Student: What surface of the target does this nanobody cover?

Tutor: A largely helical patch of a polyhydroxyalkanoic acid system protein from Gammaproteobacteria, with hydrophobic side chains flanked by charged ones. All structures and binding outcomes here are computed from modelled interfaces, not measured.

Student: I number each chain sequentially, without an antibody scheme.

The target is: MTRITIERSHNLGIEEARQRAQVLADRLSSQYDVRCSWNGDCLEFKRSGADGRIEVGDDSVRVELKLGLLLSALGSTIRREIENTLDKSLQA

The starting nanobody is: EVQLVESGGGQVETGGSLRLSCQASGSISRFAFAAWFRQRPGKEREFVATIQIGDGSATYGSSVKGRFTISRDNAKSTVYLQMNSLKPEDTAVYYCYAWSVAMDSWGQGTQVTVSS

Structure prediction before any mutation:
Amino acid sequence: MTRITIERSHNLGIEEARQRAQVLADRLSSQYDVRCSWNGDCLEFKRSGADGRIEVGDDSVRVELKLGLLLSALGSTIRREIENTLDKSLQA
Amino acid sequence: EVQLVESGGGQVETGGSLRLSCQASGSISRFAFAAWFRQRPGKEREFVATIQIGDGSATYGSSVKGRFTISRDNAKSTVYLQMNSLKPEDTAVYYCYAWSVAMDSWGQGTQVTVSS
């Protein structure tokens, strides 16, 4: 099992950060077989091969992803793609 | 939903070559990377090679490095695996895989058999 943890700072404030996470969750739920739900300021999601959560704070975002055994060989590649996606999502 | 279909498998003698193809039903540009996995008889599925769809950079498993080459053609929505200097231990079902943050897809697999 491979666990990926990524943290980024932002200056959006928690309301804007939650809105951006909600837009992503709506796309994943409507376009793909991804189940998403909020637990407080934490967006939890499940997809094939991975479970994840996004903790949204006032000035930071923390992403955790648990990879199944097959995808563990691709962990560094997956990490890089999540970092790129997160960095783009946090831009103004 | 994107479907992946492998082709090009078959039987070949030791030292021979095969080229596998993986055709996507939609654009592969929506994926961050593609990969090949294989399942040898009596073994678990294992990593073979991966390629970044955007820039084409590739990484290989140690048992195939130097013998196999992964490539892609974004215009044809196709990923390839060129297999050279084949050995009996390369006998396996080869699976194409594509991944993005939003989705992933597996092919159904194609059999490669390398005879002595």

The first variant is M103->D in the binder's CDR3, where methionine rests against target Y32. What happens?

Tutor: Computed binding is essentially unchanged, so the start remains the running best. Aspartate keeps that contact and adds a backbone hydrogen bond to target R47, while binder V101 loses target I82. Methionine seems dispensable.

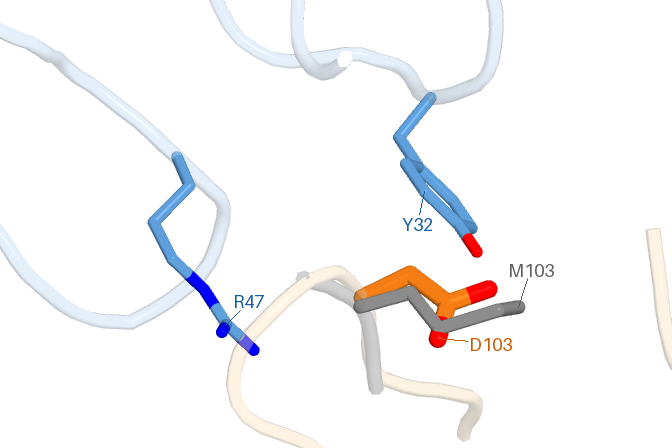
M103->D beside target Y32 and R47, with the old side chain gray, the new one orange and target residues blue. Each close-up shows one of several predicted models, with close polar atoms joined by dashes; the text follows the consensus of the predictions, so the two can differ.

Student: Next door, binder D104 forms a salt bridge with target R47. What about D104->E?

Tutor: It is predicted to improve binding and becomes the running best. In this model, glutamate gives up the bridge, packs against and hydrogen-bonds to target Y32, and makes a backbone hydrogen bond to target Q31. Its extra reach may help.

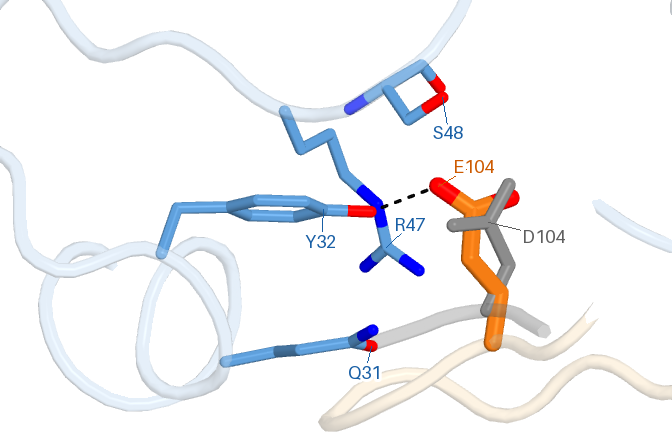
D104->E with target Q31, Y32, R47 and S48.

Student: Now F33->V in CDR1, T50->K in CDR2 and A102->F in CDR3. F33 touches target L74, T77 and I78, T50 touches L74, and A102 has a backbone hydrogen bond to target S30.

Tutor: Computed binding goes up sharply, and all three carry forward. F102 settles against target L24, R27, L28 and T85. K50 adds hydrogen bonds to target S76 and the A73 backbone, while V33 loses I78. Ring burial and new polar bonds plausibly help, but the credit can't be divided.

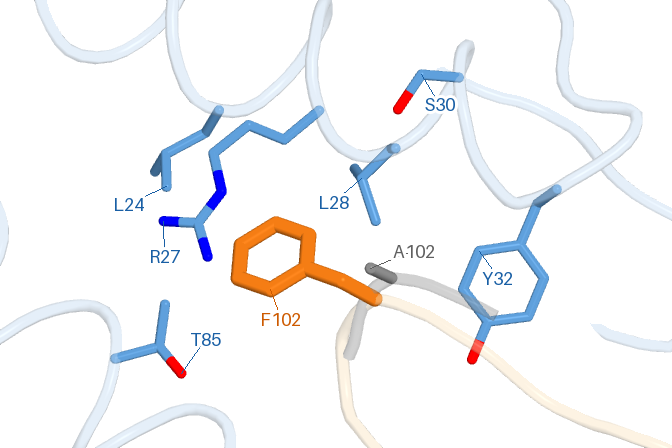
A102->F with target L24, R27, L28, S30, Y32 and T85.

Student: Binder Y97, in CDR3, lies against target L71 and L74. How does Y97->F fare?

Tutor: It underperforms the running best in silico and is dropped. Phenylalanine touches both leucines too, so the contacts don't explain why losing the hydroxyl matters.

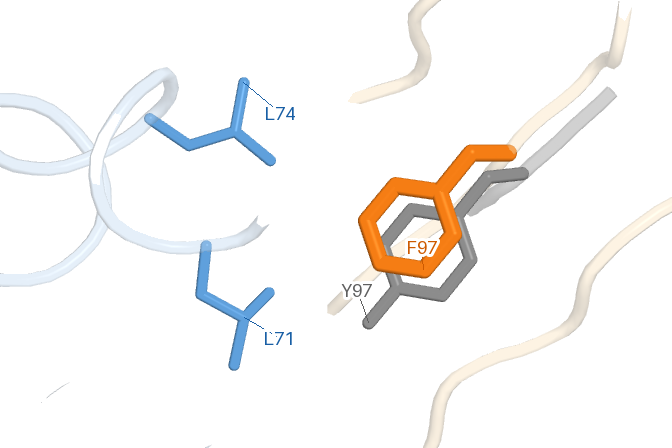
Y97->F with target L71 and L74.

Student: And A32->S with F102->M? Binder A32, in CDR1, touches target E81, and F102 sits among target L24, R27, L28 and T85.

Tutor: The pair is predicted to impair binding greatly and isn't kept. Serine adds a hydrogen bond to E81, but methionine retains only R27. Lost hydrophobic packing is a likely cause, though neither change is isolated.

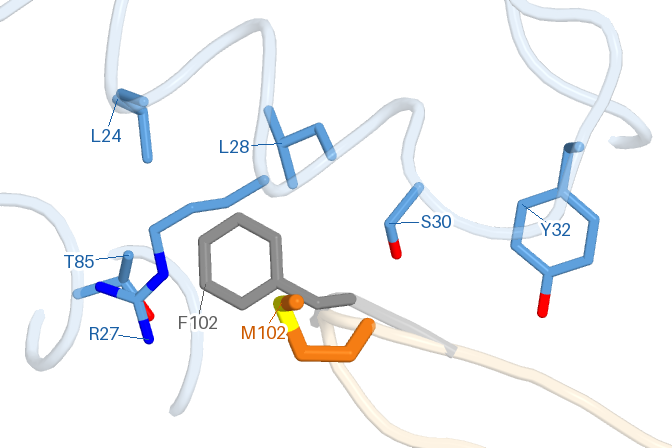
F102->M with target L24, R27, L28, S30, Y32 and T85.

Student: What about A35->S in CDR1 and Q52->E in CDR2? A35 grazes target L74, and Q52 hydrogen-bonds to target T77 and R80.

Tutor: This variant outperforms the running best in silico and replaces it. E52 keeps T77 and forms a salt bridge with R80, and binder K50 gains a hydrogen bond to T77. S35 still only grazes L74. Charge pairing is a plausible reason, though serine may contribute.

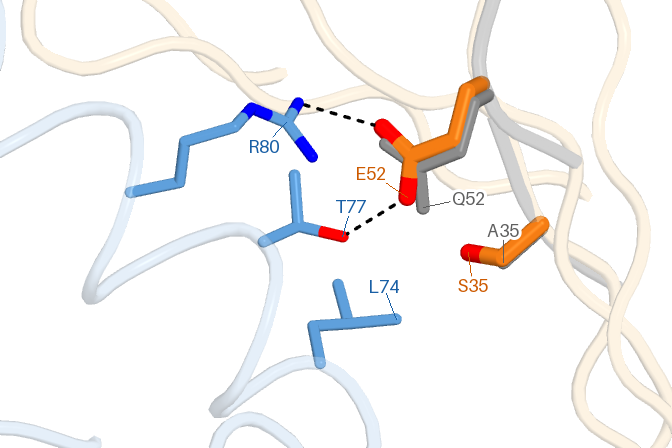
Q52->E and A35->S with target L74, T77 and R80.

Student: Suppose we make K50->T and E104->D. K50 touches target L74 and hydrogen-bonds to S76 and T77. E104 now lies against target Y32 and forms a salt bridge with R47.

Tutor: Computed binding goes down steeply, so both are discarded. Threonine keeps only L74. Aspartate hydrogen-bonds to Y32 and, through backbone, to target Q31, but lacks the bridge. Shorter side chains may reach these partners poorly.

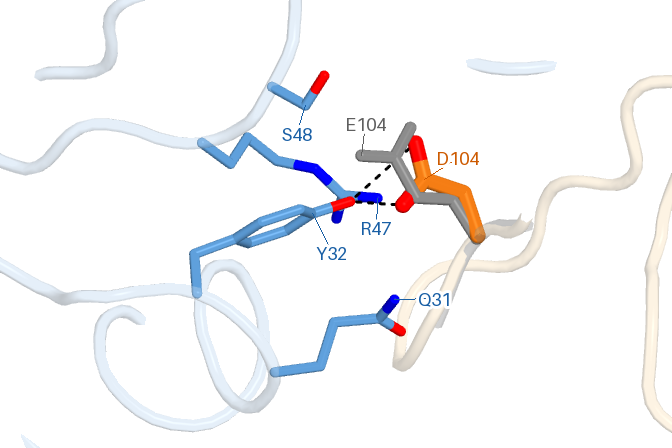
E104->D with target Q31, Y32, R47 and S48.

Student: With K50 on target L74, S76 and T77, F102 on L24, R27, L28 and T85, and E104 on Y32 and R47, what do K50->M, F102->Y and E104->N do?

Tutor: They underperform badly in silico, and the running best stands. Methionine loses the hydrogen bonds, and neutral asparagine only brushes target Q31 and R47. Tyrosine hydrogen-bonds to R27 but leaves both leucines and T85, perhaps because its hydroxyl resists burial.

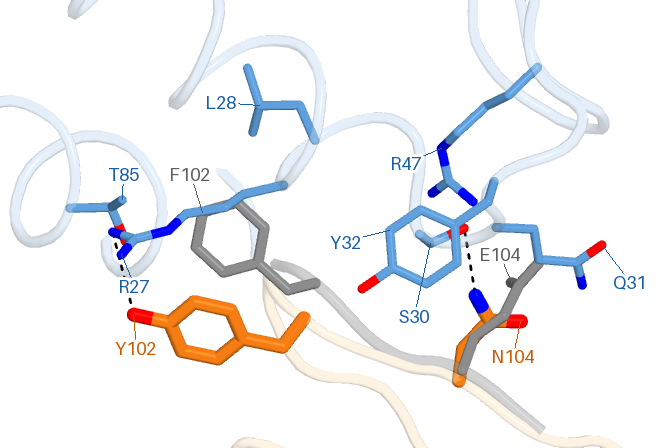
F102->Y and E104->N with target R27, L28, S30, Q31, Y32, R47 and T85.

Student: How about K50->R, V101->S and F102->L? K50 and F102 start with those same partners. V101, in CDR3, touches target E81 and I82, with a backbone hydrogen bond to Y32.

Tutor: A large drop in computed binding rules this out. No reliable pose emerges, so new contacts are unknown. Shrinking two adjacent hydrophobic side chains could weaken the loop's fit.

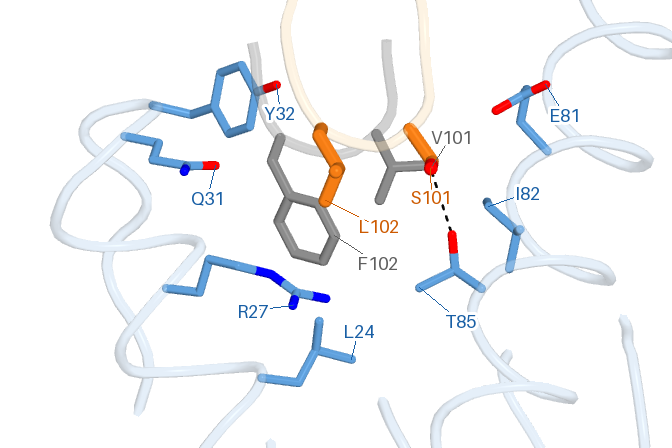
F102->L and V101->S with target L24, R27, Q31, Y32, E81, I82 and T85.

Student: Binder M103 now makes a backbone hydrogen bond to target Y32. What does M103->L do?

Tutor: It performs about equally in silico, so methionine stays. Leucine keeps the bond. As with aspartate earlier, the side chain appears to matter little.

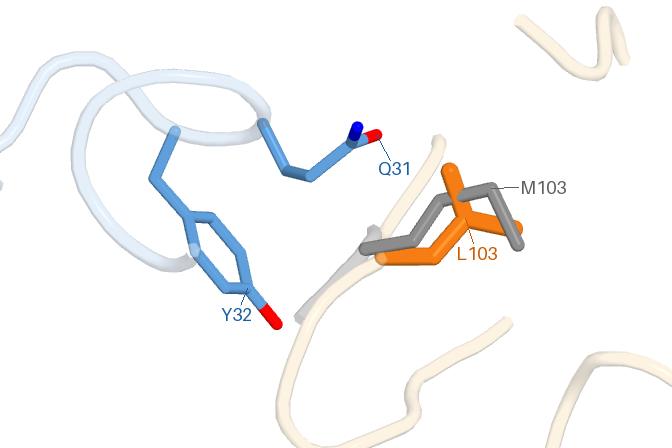
M103->L with target Q31 and Y32.

Student: Consider A32->L and Y97->R, where binder A32 touches target E81 and Y97 touches target L71 and L74.

Tutor: They are predicted to impair binding severely and are set aside. The pose is too uncertain to read. Leucine might crowd E81, and charged arginine might suit the target's leucines poorly.

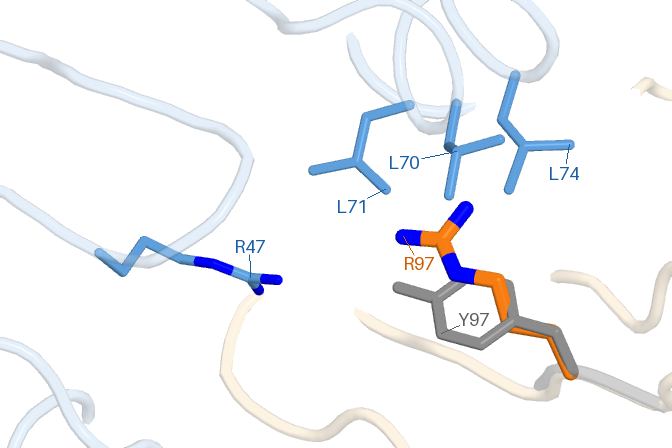
Y97->R, laid onto the earlier design's pose, with target R47, L70, L71 and L74.

Student: And V33->E with F102->L? V33 contacts target T77, and F102 contacts target L24, R27, L28 and T85.

Tutor: Computed binding goes down a long way, and neither is kept. Without a trustworthy pose I can only speculate: glutamate may bury a charge, and leucine may not replace the ring.

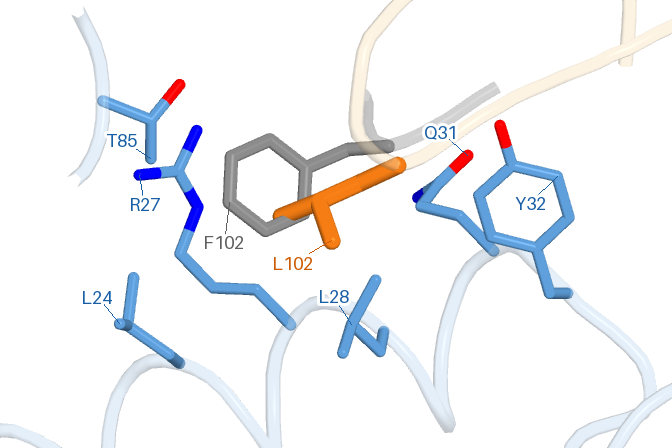
F102->L, laid onto the earlier design's pose, with target L24, R27, L28, Q31, Y32 and T85.

Student: What if V33, on target T77, takes V33->I, while E104, on target Y32 and R47, takes E104->R?

Tutor: The variant heavily underperforms in silico and is dropped. Its placement is uncertain. Arginine could repel R47, but isoleucine's added bulk can't be excluded.

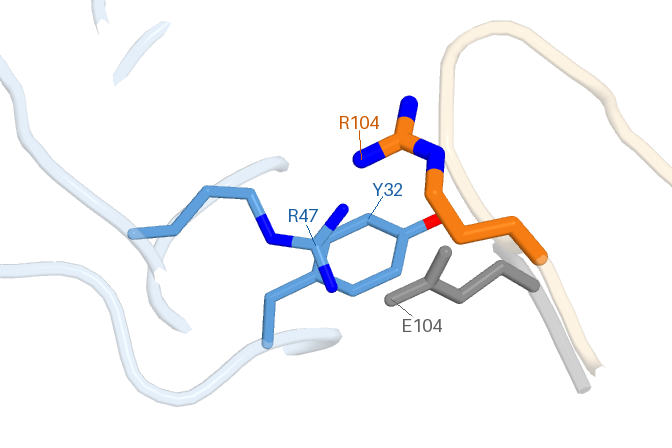
E104->R with target Y32 and R47.

Student: Take S35->F, S100->K and F102->I. S35 grazes target L74, S100 in CDR3 has a backbone hydrogen bond to target Y32, and F102 meets L24, R27, L28 and T85.

Tutor: The set is predicted to impair binding markedly, so nothing carries forward. There is no dependable pose. Replacing small serines with bulky residues may cause crowding, on top of losing the ring at 102.

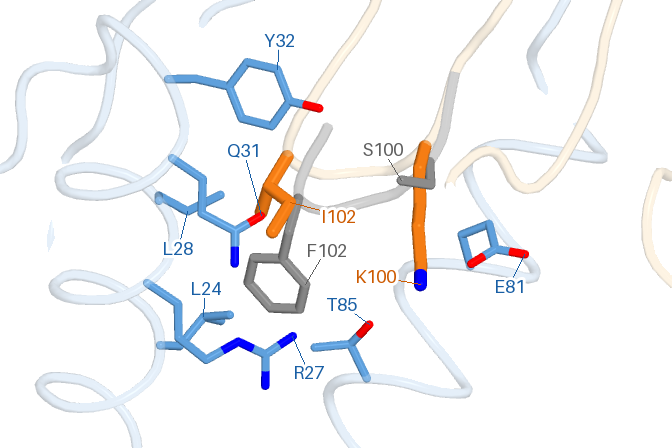
F102->I and S100->K with target L24, R27, L28, Q31, Y32, E81 and T85.

Student: From those same contacts at S100 and F102, what about S100->M and F102->V?

Tutor: Computed binding goes down substantially, and the running best holds. Methionine touches target E81 but loses the bond to Y32, and valine reaches only target R27. Either loss could be responsible.

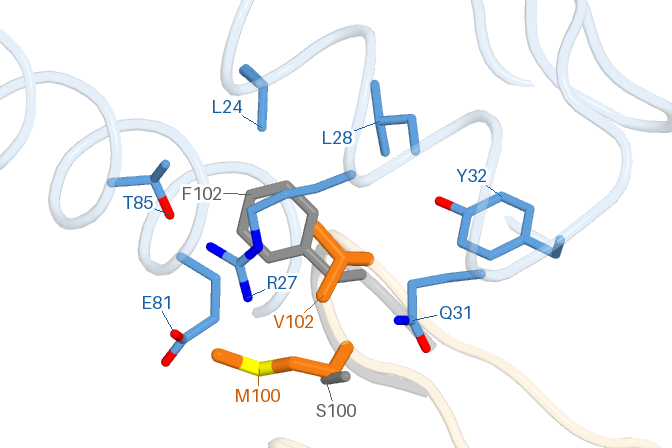
F102->V and S100->M with target L24, R27, L28, Q31, Y32, E81 and T85.

Student: And E52->G, V101->I and F102->A? E52 holds target T77 and R80, V101 meets Y32, E81 and I82, and F102 meets L24, R27, L28 and T85.

Tutor: This underperforms by a wide margin in silico and isn't kept. Glycine makes no stable contact, isoleucine touches I82 and T85, and alanine merely skims target R27, Q31 and Y32. Losing both the salt bridge and the ring probably costs most.

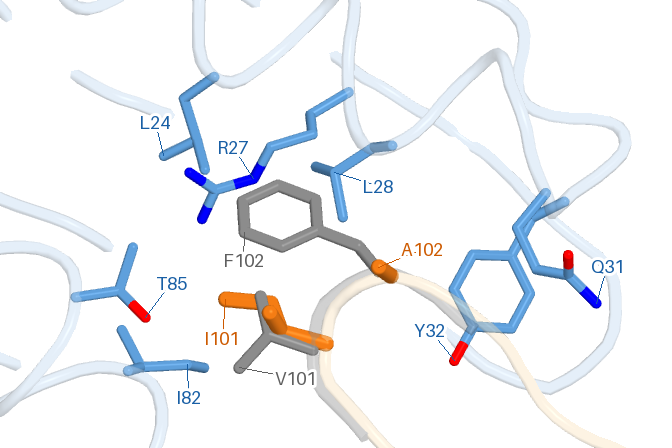
V101->I and F102->A with target L24, R27, L28, Q31, Y32, I82 and T85.

Student: Which design is best overall?

Tutor: The one carrying F33->V, A35->S, T50->K, Q52->E, A102->F and D104->E. Its interface is confidently modelled, and its predicted binding is far better than the start's.

Its sequence is: EVQLVESGGGQVETGGSLRLSCQASGSISRFAVASWFRQRPGKEREFVAKIEIGDGSATYGSSVKGRFTISRDNAKSTVYLQMNSLKPEDTAVYYCYAWSVFMESWGQGTQVTVSS

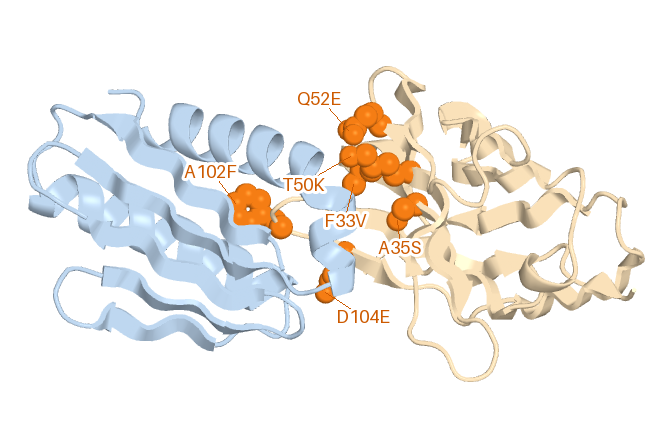
The whole final complex, with the target pale blue, the binder pale orange and side chains that differ from the start as orange spheres.

Student: So what does this target want from a binder?

Tutor: The predictions favor phenylalanine at binder 102, against target L24, R27, L28 and T85, and tyrosine at 97, against L71 and L74. Binder W99 and V101 add hydrophobic packing along target T77 to I82. Around that core, they favor lysine at 50 for target S76 and T77, glutamate at 52 for R80, and glutamate at 104 for Y32 and R47. Position 103 tolerates both substitutions tried.

They disfavor removing the hydroxyl at 97, replacing F102 or K50, shortening E104 or changing its charge, and enlarging binder 32, 33, 35 or 100. Only the preferences for tyrosine at 97 and glutamate over aspartate at 104 rest on single changes; the others are inferred from combinations.